User: The target is the flagellar protein FliT from Cerasibacillus: MQAVQVVYELTLDMLHLLQKRQHIERHDVIEQLTHFIEEREQVLRKLSPPYSQDELKIGQKIISLNKLIEQEMYALFTELKQDMKQTKRQRKSTHSYVNPYRSVQTNDGMFMDQKK

The starting binder is a nanobody: QVQLQESGGGLVQAGGSLRLSCAASGRTIGILRVGWFRQAPGKEREFVATISVYSGVTYYTDSVKGRFTISRDNAKNTVYLQMNSLKPDDTAVYYCAAATSFLRPPDEPDAYDYWGQGTQVTVSS

A model of the two together, with the target as the first chain:
């Protein structure tokens, strides 16, 4: 299986996890999201320019999915902030939030900047 | 840990149908793929089909395309293999398997971390 296809499938699963997050415990969403980001980073290291036309086509799908993921991430962070406000006394969790924007921006750049 | 339990096997005439079920229990949030493998006597375990739990993307071995359909019911943590137009060559023990990573090809047994005990499917001519 082509590495770019694996990135696409990971990205698609990330989006579906986020879209269905209301049915999943918040901690489990964050843990699974972290796992997707880590695996996506590992596969991205296997990709290098120049990219084939097939890789560029799949890359465009990934870029589109990343935009949807960014929207879902903003919604998730808003929900987390609201939850923290409601509890007021909630102690600092030992579970850190994942910064998903690092990986999203990285793989967008891989495909958007490749030319001719 | 994750436990997988297959059901739905049995004896059926050629041309008939069966539906296999794979029920997952335990910490299932980390399962990314559920697949079916089969092993006929004297043969190696062979990939049949797999499904991505979150996105529903499917893969099939060529010999079952158009006859078998893999699907999932997330509310029940259950994956199904609908087997139609069964042939004697489909006779095997069918194993359900679950993967927690996308890093290995989904048609390889080594991609899967958890396995059921298997259910016998016998197709008579």
């Amino acid at each position: 299986m082509q590495a770019v296809q694996v990135v696409y499938e990971l990205t698609l699963d990330m989006l579906h996890l986020l879209q269905k997050r209301q049915h999943i415990e918040r901690h489990d969403v964050i843990e699974q999201l972290t796992h997707f980001i880590e695996e996506r980073e590992q596969v991205l290291r296997k990709l290098s320019p120049p990219y084939s036309q097939d890789e560029l086509k799949i890359g465009q799908k990934i870029i589109s999915l990343n935009k949807l993921i960014e929207q879902e991430m903003y919604a998730l962070f808003t929900e987390l902030k609201q939850d923290m406000k409601q509890t007021k006394r909630q102690r600092k969790s030992t579970h850190s939030y994942v910064n998903p924007y690092r990986s999203v921006q990285t793989n967008d750049g891989m495909f958007m900047d490749q030319k001719k | 840990q994750v436990q997988l339990q297959e059901s739905g096997g049995g004896l059926v005439q050629a041309g008939g149908s069966l539906r296999l079920s794979c029920a997952a229990s335990g910490r299932t949030i980390g399962i990314l793929r559920v697949g079916w493998f089969r092993q006929a006597p004297g043969k190696e375990r062979e990939f049949v089909a797999t499904i991505s739990v979150y996105s529903g993307v499917t893969y099939y071995t060529d010999s079952v395309k158009g006859r078998f359909t893999i699907s999932r019911d997330n509310a029940k943590n259950t994956v199904y293999l609908q087997m139609n137009s069964l042939k004697p060559d489909d006779t095997a023990v069918y194993y359900c398997a679950a993967a927690t990573s996308f890093l290995r090809p989904p048609d390889e047994p080594d991609a899967y971390d958890y396995w059921g005990q298997g259910t016998q499917v016998t197709v008579s001519s």

Where does it sit?

Reply: On a largely helical, acidic surface of FliT. Numbering sequentially along each chain, the binder's CDR1 lies near target D28, E31 and F36, CDR2 near E9, L12 and D13, and CDR3 reaches from E9 across to E39 and Q42. All structures and outcomes here are computed, with no binding measured.

User: Binder V57 in CDR2 only grazes target E9 and L12. Is the V57T variant a weaker or stronger partner in the model?

Reply: Stronger, it appears, so it becomes the current lead. T57 grazes the same residues, leaving the gain unexplained by contacts. Threonine keeps valine's branched shape while adding a hydroxyl.

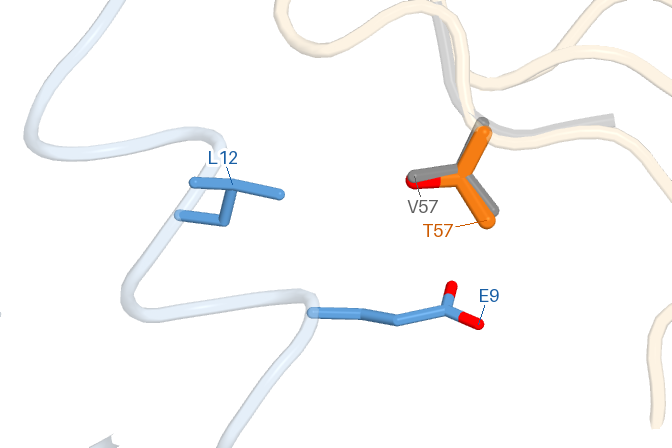
V57T beside target E9 and L12, with the old side chain gray, the new one orange and target residues blue. In every panel, a dashed line is a polar contact in that particular model; the text follows the consensus of the predictions, so the two can differ.

User: Binder F102 in CDR3 rests against target E9, L10 and D13, with a backbone hydrogen bond to E39. Would F102T be a step backward?

Reply: Yes, predicted binding worsens sharply. T102 keeps L10 and the backbone bond, and adds a hydrogen bond to E39, but loses E9 and D13. It is probably too short to span this site.

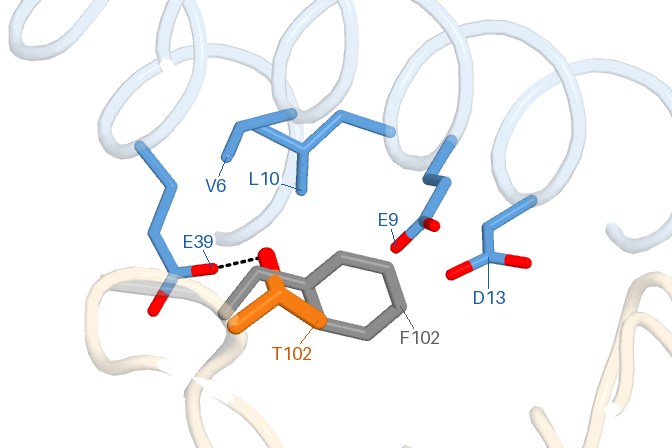
F102T with target V6, E9, L10, D13 and E39.

User: Next door, binder L103 lies against target E39 and Q42. Rate L103S: helps, hurts, or neutral?

Reply: It hurts badly in the prediction, and the binder can no longer be placed reliably. Leucine may cover the carbon stretches of those polar side chains in a way little serine cannot.

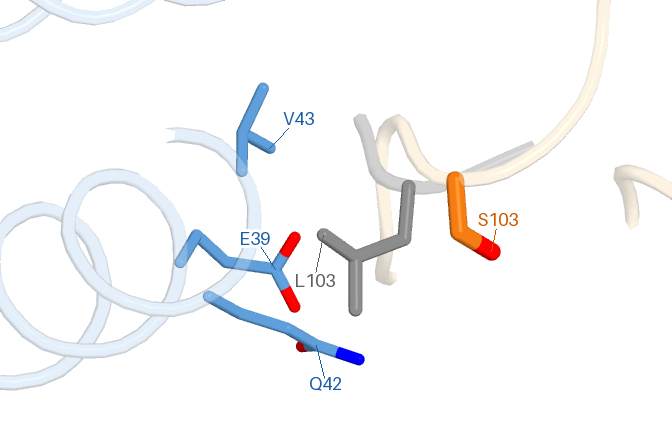
L103S with target E39, Q42 and V43.

User: In CDR2, S52 brushes target D13, while S55 nestles against L12 and D13 and hydrogen-bonds to D13 through backbone and side chain. Does S52T with S55K improve binding?

Reply: No, the pair makes predicted binding much worse, with no trustworthy placement. Lysine may be too large for serine's spot, but the edits come together, so neither can be singled out.

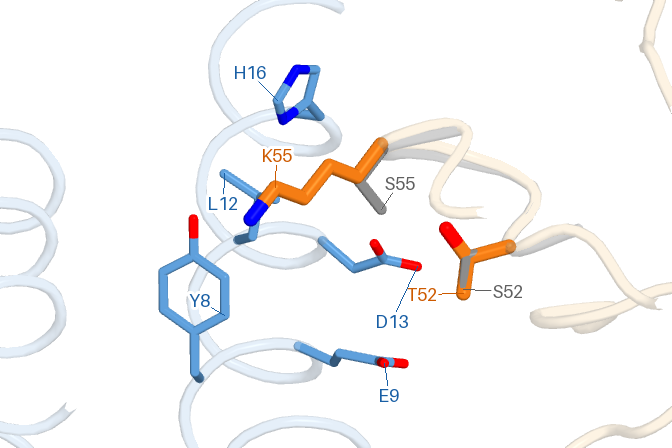
S52T and S55K laid onto the earlier design's pose, with target Y8, E9, L12, D13 and H16.

User: Take that serine against target L12 and D13 by itself. Is binding worse or better with S55D?

Reply: Far worse, by prediction, and the binding position is uncertain. Aspartate adds bulk and brings negative charge next to target D13, and either could disrupt the fit.

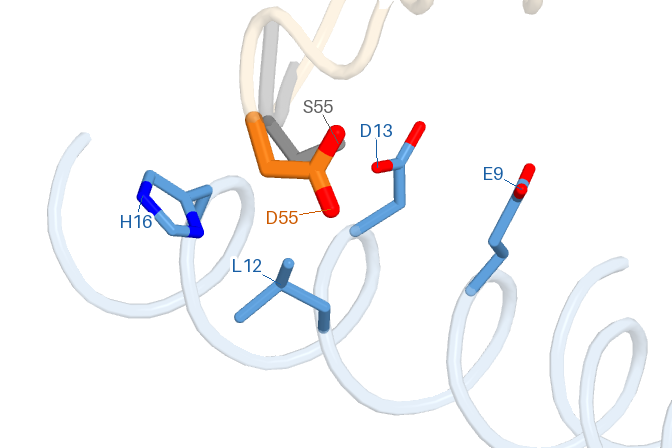
S55D laid onto the earlier design's pose, with target E9, L12, D13 and H16.

User: What about a positive charge in place of that serine? Is the S55R variant a stronger binder?

Reply: No, it's predicted to be much weaker, again without a dependable pose. Since both charges fare poorly, limited room seems a likelier explanation than charge alone.

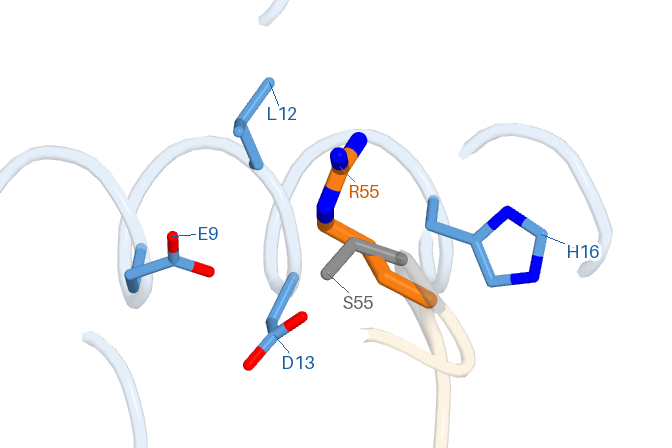
S55R with target E9, L12, D13 and H16.

User: Back to binder F102, against target E9, L10 and D13. Is the F102R variant a weaker or stronger partner?

Reply: Stronger, the model suggests, and it joins T57 in the current lead. R102 lies along E9 and L10, keeps the backbone bond to E39, and forms salt bridges with E9 and D13. Its long stem probably stands in for the ring while its charged tip suits the acids. Binder S55 loses its hydrogen bonds to D13.

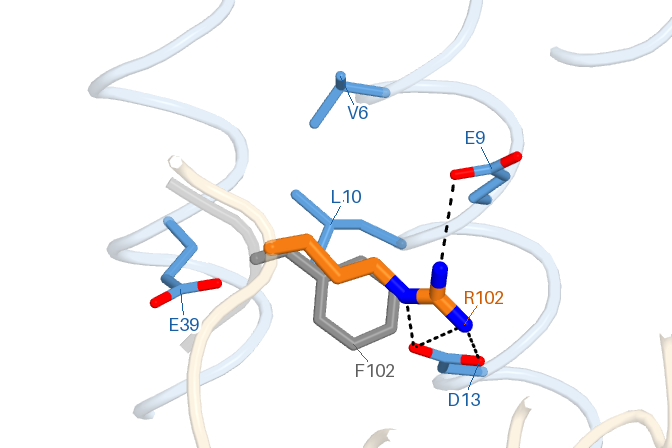
F102R with target V6, E9, L10, D13 and E39.

User: Binder S55 now just rests on target L12. Would S55D be a step backward in this setting?

Reply: Yes, modelled binding worsens greatly. D55 hardly reaches L12, and binder Y54 loses target L17 and F36, though I29 gains I24. Serine's value therefore seems to go beyond hydrogen bonding, perhaps because its small size lets the loop sit close.

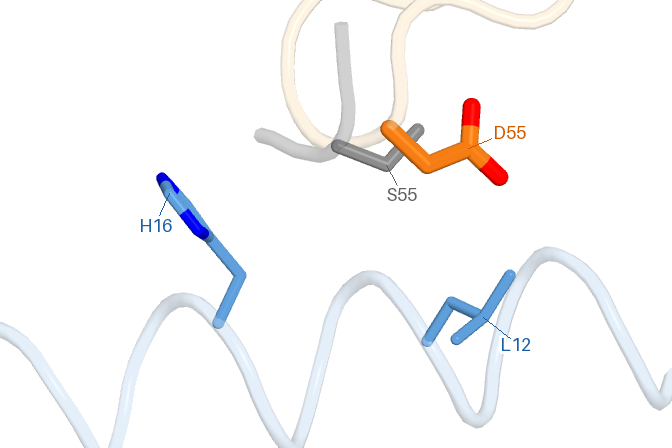
S55D with target L12 and H16.

User: In CDR1, I29 touches target D28 and Q32. Rate I29F: helps, hurts, or neutral?

Reply: Neutral in the prediction, so I29 stays. F29 additionally reaches target I24, binder L32 meets D13, and S55 and T57 hydrogen-bond to E9. However, the salt bridges from binder R27 to E31 and R33 to E9 disappear, as does Y54's contact with L17. Gains and losses may cancel.

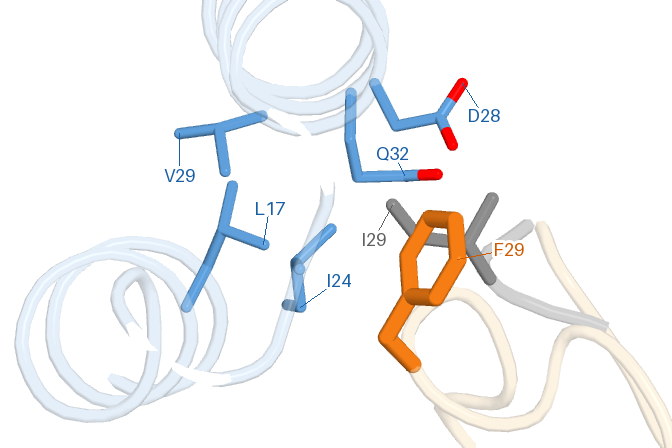
I29F with target L17, I24, D28, V29 and Q32.

User: Binder R27, also in CDR1, forms a salt bridge with target E31. Does R27N improve binding?

Reply: No, it makes predicted binding worse. N27 has no lasting contact with the target, although binder I29 picks up I24. Asparagine likely lacks the reach and charge to engage this acidic patch.

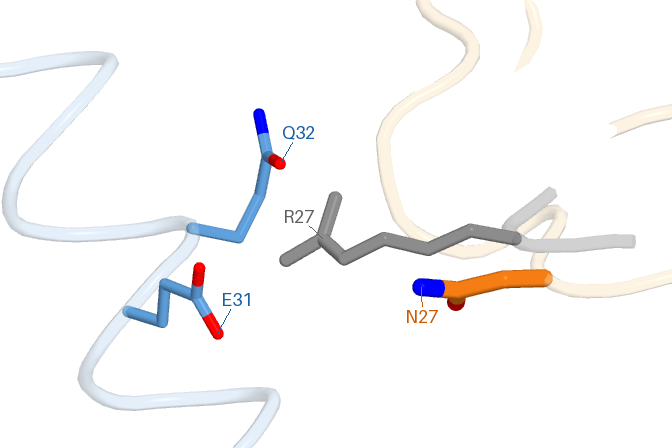
R27N with target E31 and Q32.

User: Binder G30 skims target Q32, and S55 rests on L12. Is binding worse or better with G30P and S55N together?

Reply: Much worse, as computed. P30 presses against Q32 and H35, while N55 leaves L12 and only grazes E9. This fits a preference for serine at 55, but proline could also strain CDR1, so the cause stays open.

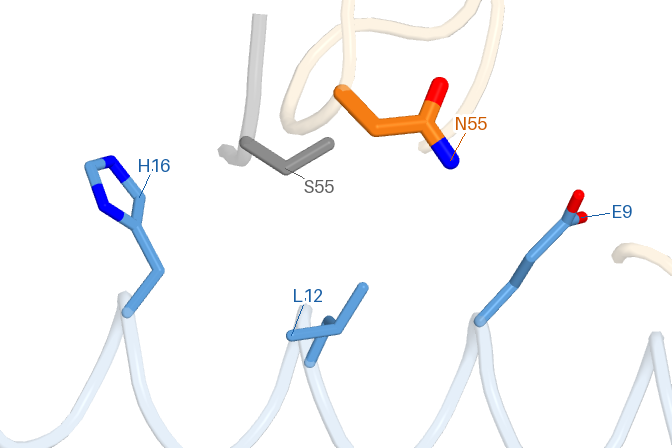
S55N with target E9, L12 and H16.

User: Binder S101 in CDR3 hydrogen-bonds to target E39. Is the S101R variant a stronger binder?

Reply: No, it's expected to be far weaker. R101 makes only glancing contact with E39, binder T100 loses its backbone hydrogen bond to H35, and L103 comes off E39. The bulk probably displaces the loop, despite the nearby acid.

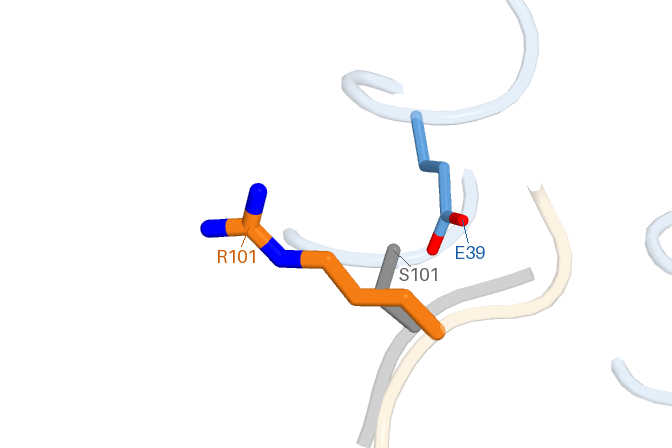
S101R with target E39.

User: Binder Y54 lies against target D13, L17 and F36, while T57 now has no consistent contact. Is the variant with Y54L and T57I a weaker or stronger partner?

Reply: Stronger, according to the prediction, and both edits enter the current lead. L54 keeps D13 and F36 but gives up L17, I57 settles against E9, and binder I29 gains I24. Leucine may fit well beside F36, and isoleucine may cover E9's carbon stem, but the credit cannot be divided.

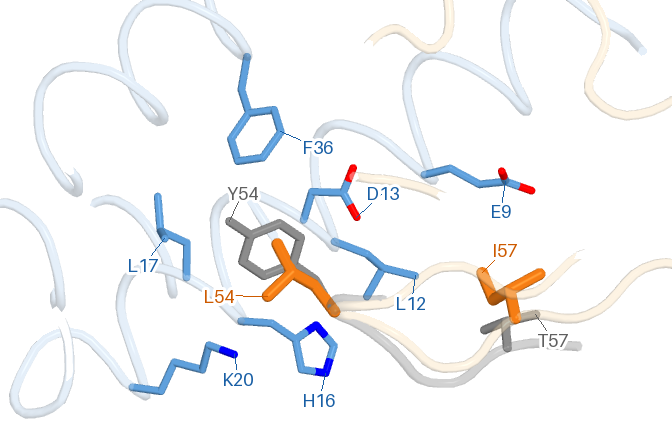
Y54L and T57I with target E9, L12, D13, H16, L17, K20 and F36.

User: With binder I57 against target E9, would I57N be a step backward?

Reply: Yes, predicted binding worsens. N57 only brushes E9 and L12, and binder Y59 loses its contacts with M1 and E9, including the hydrogen bond. Valine, threonine and isoleucine all branch next to the backbone, a shape that may help hold this strand in place.

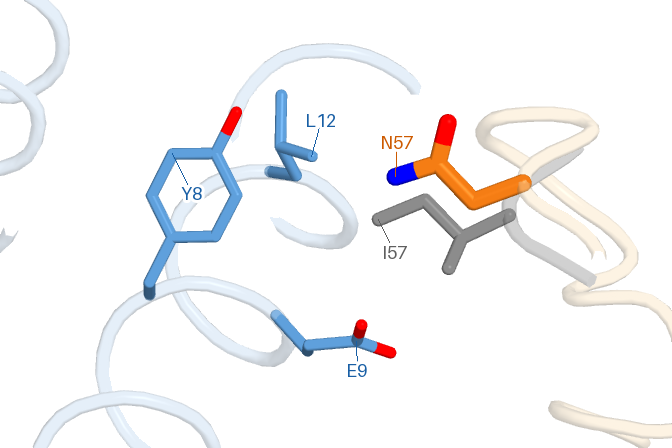
I57N with target Y8, E9 and L12.

User: Binder S52 now lightly touches target E9. Rate S52R: helps, hurts, or neutral?

Reply: It hurts greatly in the model. R52 lies against E9 and forms salt bridges with E9 and D13, while binder L54 reaches L17 and S55 regains its hydrogen bonds to D13. But binder R102 loses E9, and T100 loses its bond to H35. The arginines probably compete for the same acids, unsettling CDR3.

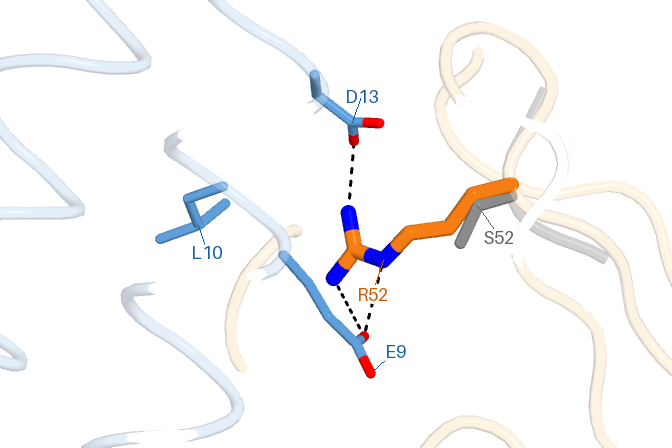
S52R with target E9, L10 and D13.

User: Binder R102 lies along target E9 and L10, pairs with E9 and D13, and bonds to E39 through its backbone. Does R102F improve binding?

Reply: No, it makes predicted binding far worse, and no reliable pose emerges. Phenylalanine cannot form those salt bridges. It was accommodated earlier, so the edited CDR2 may leave the binder more dependent on arginine here.

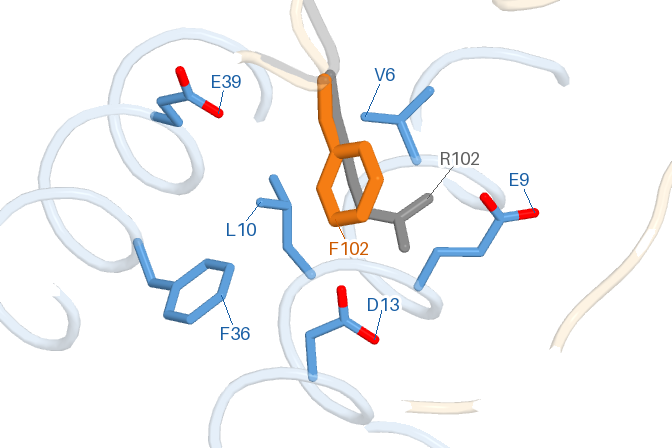
R102F with target V6, E9, L10, D13, F36 and E39.

User: And is binding worse or better with R102Y replacing that same arginine at target E9 and D13?

Reply: Worse in the prediction, though less so than with phenylalanine. Y102 touches L10 and D13, hydrogen-bonds to D13 and keeps the backbone bond to E39. Binder S55 also bonds to D13. The hydroxyl likely makes up for part of the lost charge pairing, but Y102 leaves E9 untouched.

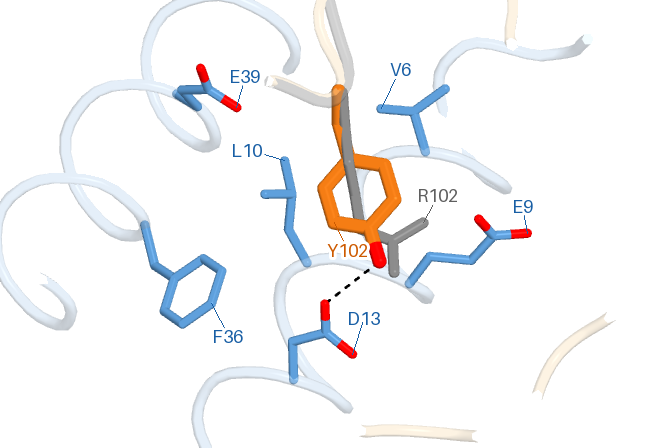
R102Y with target V6, E9, L10, D13, F36 and E39.

User: Which design is best overall?

Reply: The one carrying Y54L, V57I (by way of threonine) and F102R. It is predicted to bind far better than the start, with a confidently modelled interface.

Its sequence is: QVQLQESGGGLVQAGGSLRLSCAASGRTIGILRVGWFRQAPGKEREFVATISVLSGITYYTDSVKGRFTISRDNAKNTVYLQMNSLKPDDTAVYYCAAATSRLRPPDEPDAYDYWGQGTQVTVSS

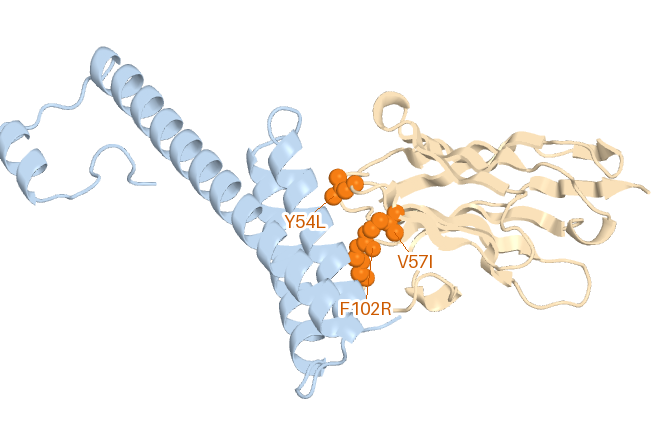
The whole final complex, with the target pale blue, the binder pale orange and side chains that differ from the start as orange spheres.

User: So what does this target want from a binder?

Reply: The predictions favor arginine at binder 102, long enough to lie along target L10 and charged to pair with E9 and D13. Beside it, they favor small S101 bonding to target E39 and nonpolar L103 covering E39 and Q42. In CDR2, they favor serine at 52 and 55, and L54 together with branched I57, against target F36 and E9 respectively. In CDR1, R27 suits the acids D28 and E31, while 29 accepts isoleucine or phenylalanine. Binder L32, R33, Y59, T100 and P106 also make contact but are untested.

The predictions disfavor shortening 27, 102 or 103, returning a ring to 102, putting asparagine at 57, and enlarging 55. Acidic as this surface is, arginine at 52, 55 or 101 is strongly disfavored: positive charge seems to pay only where it fits without displacing its neighbors.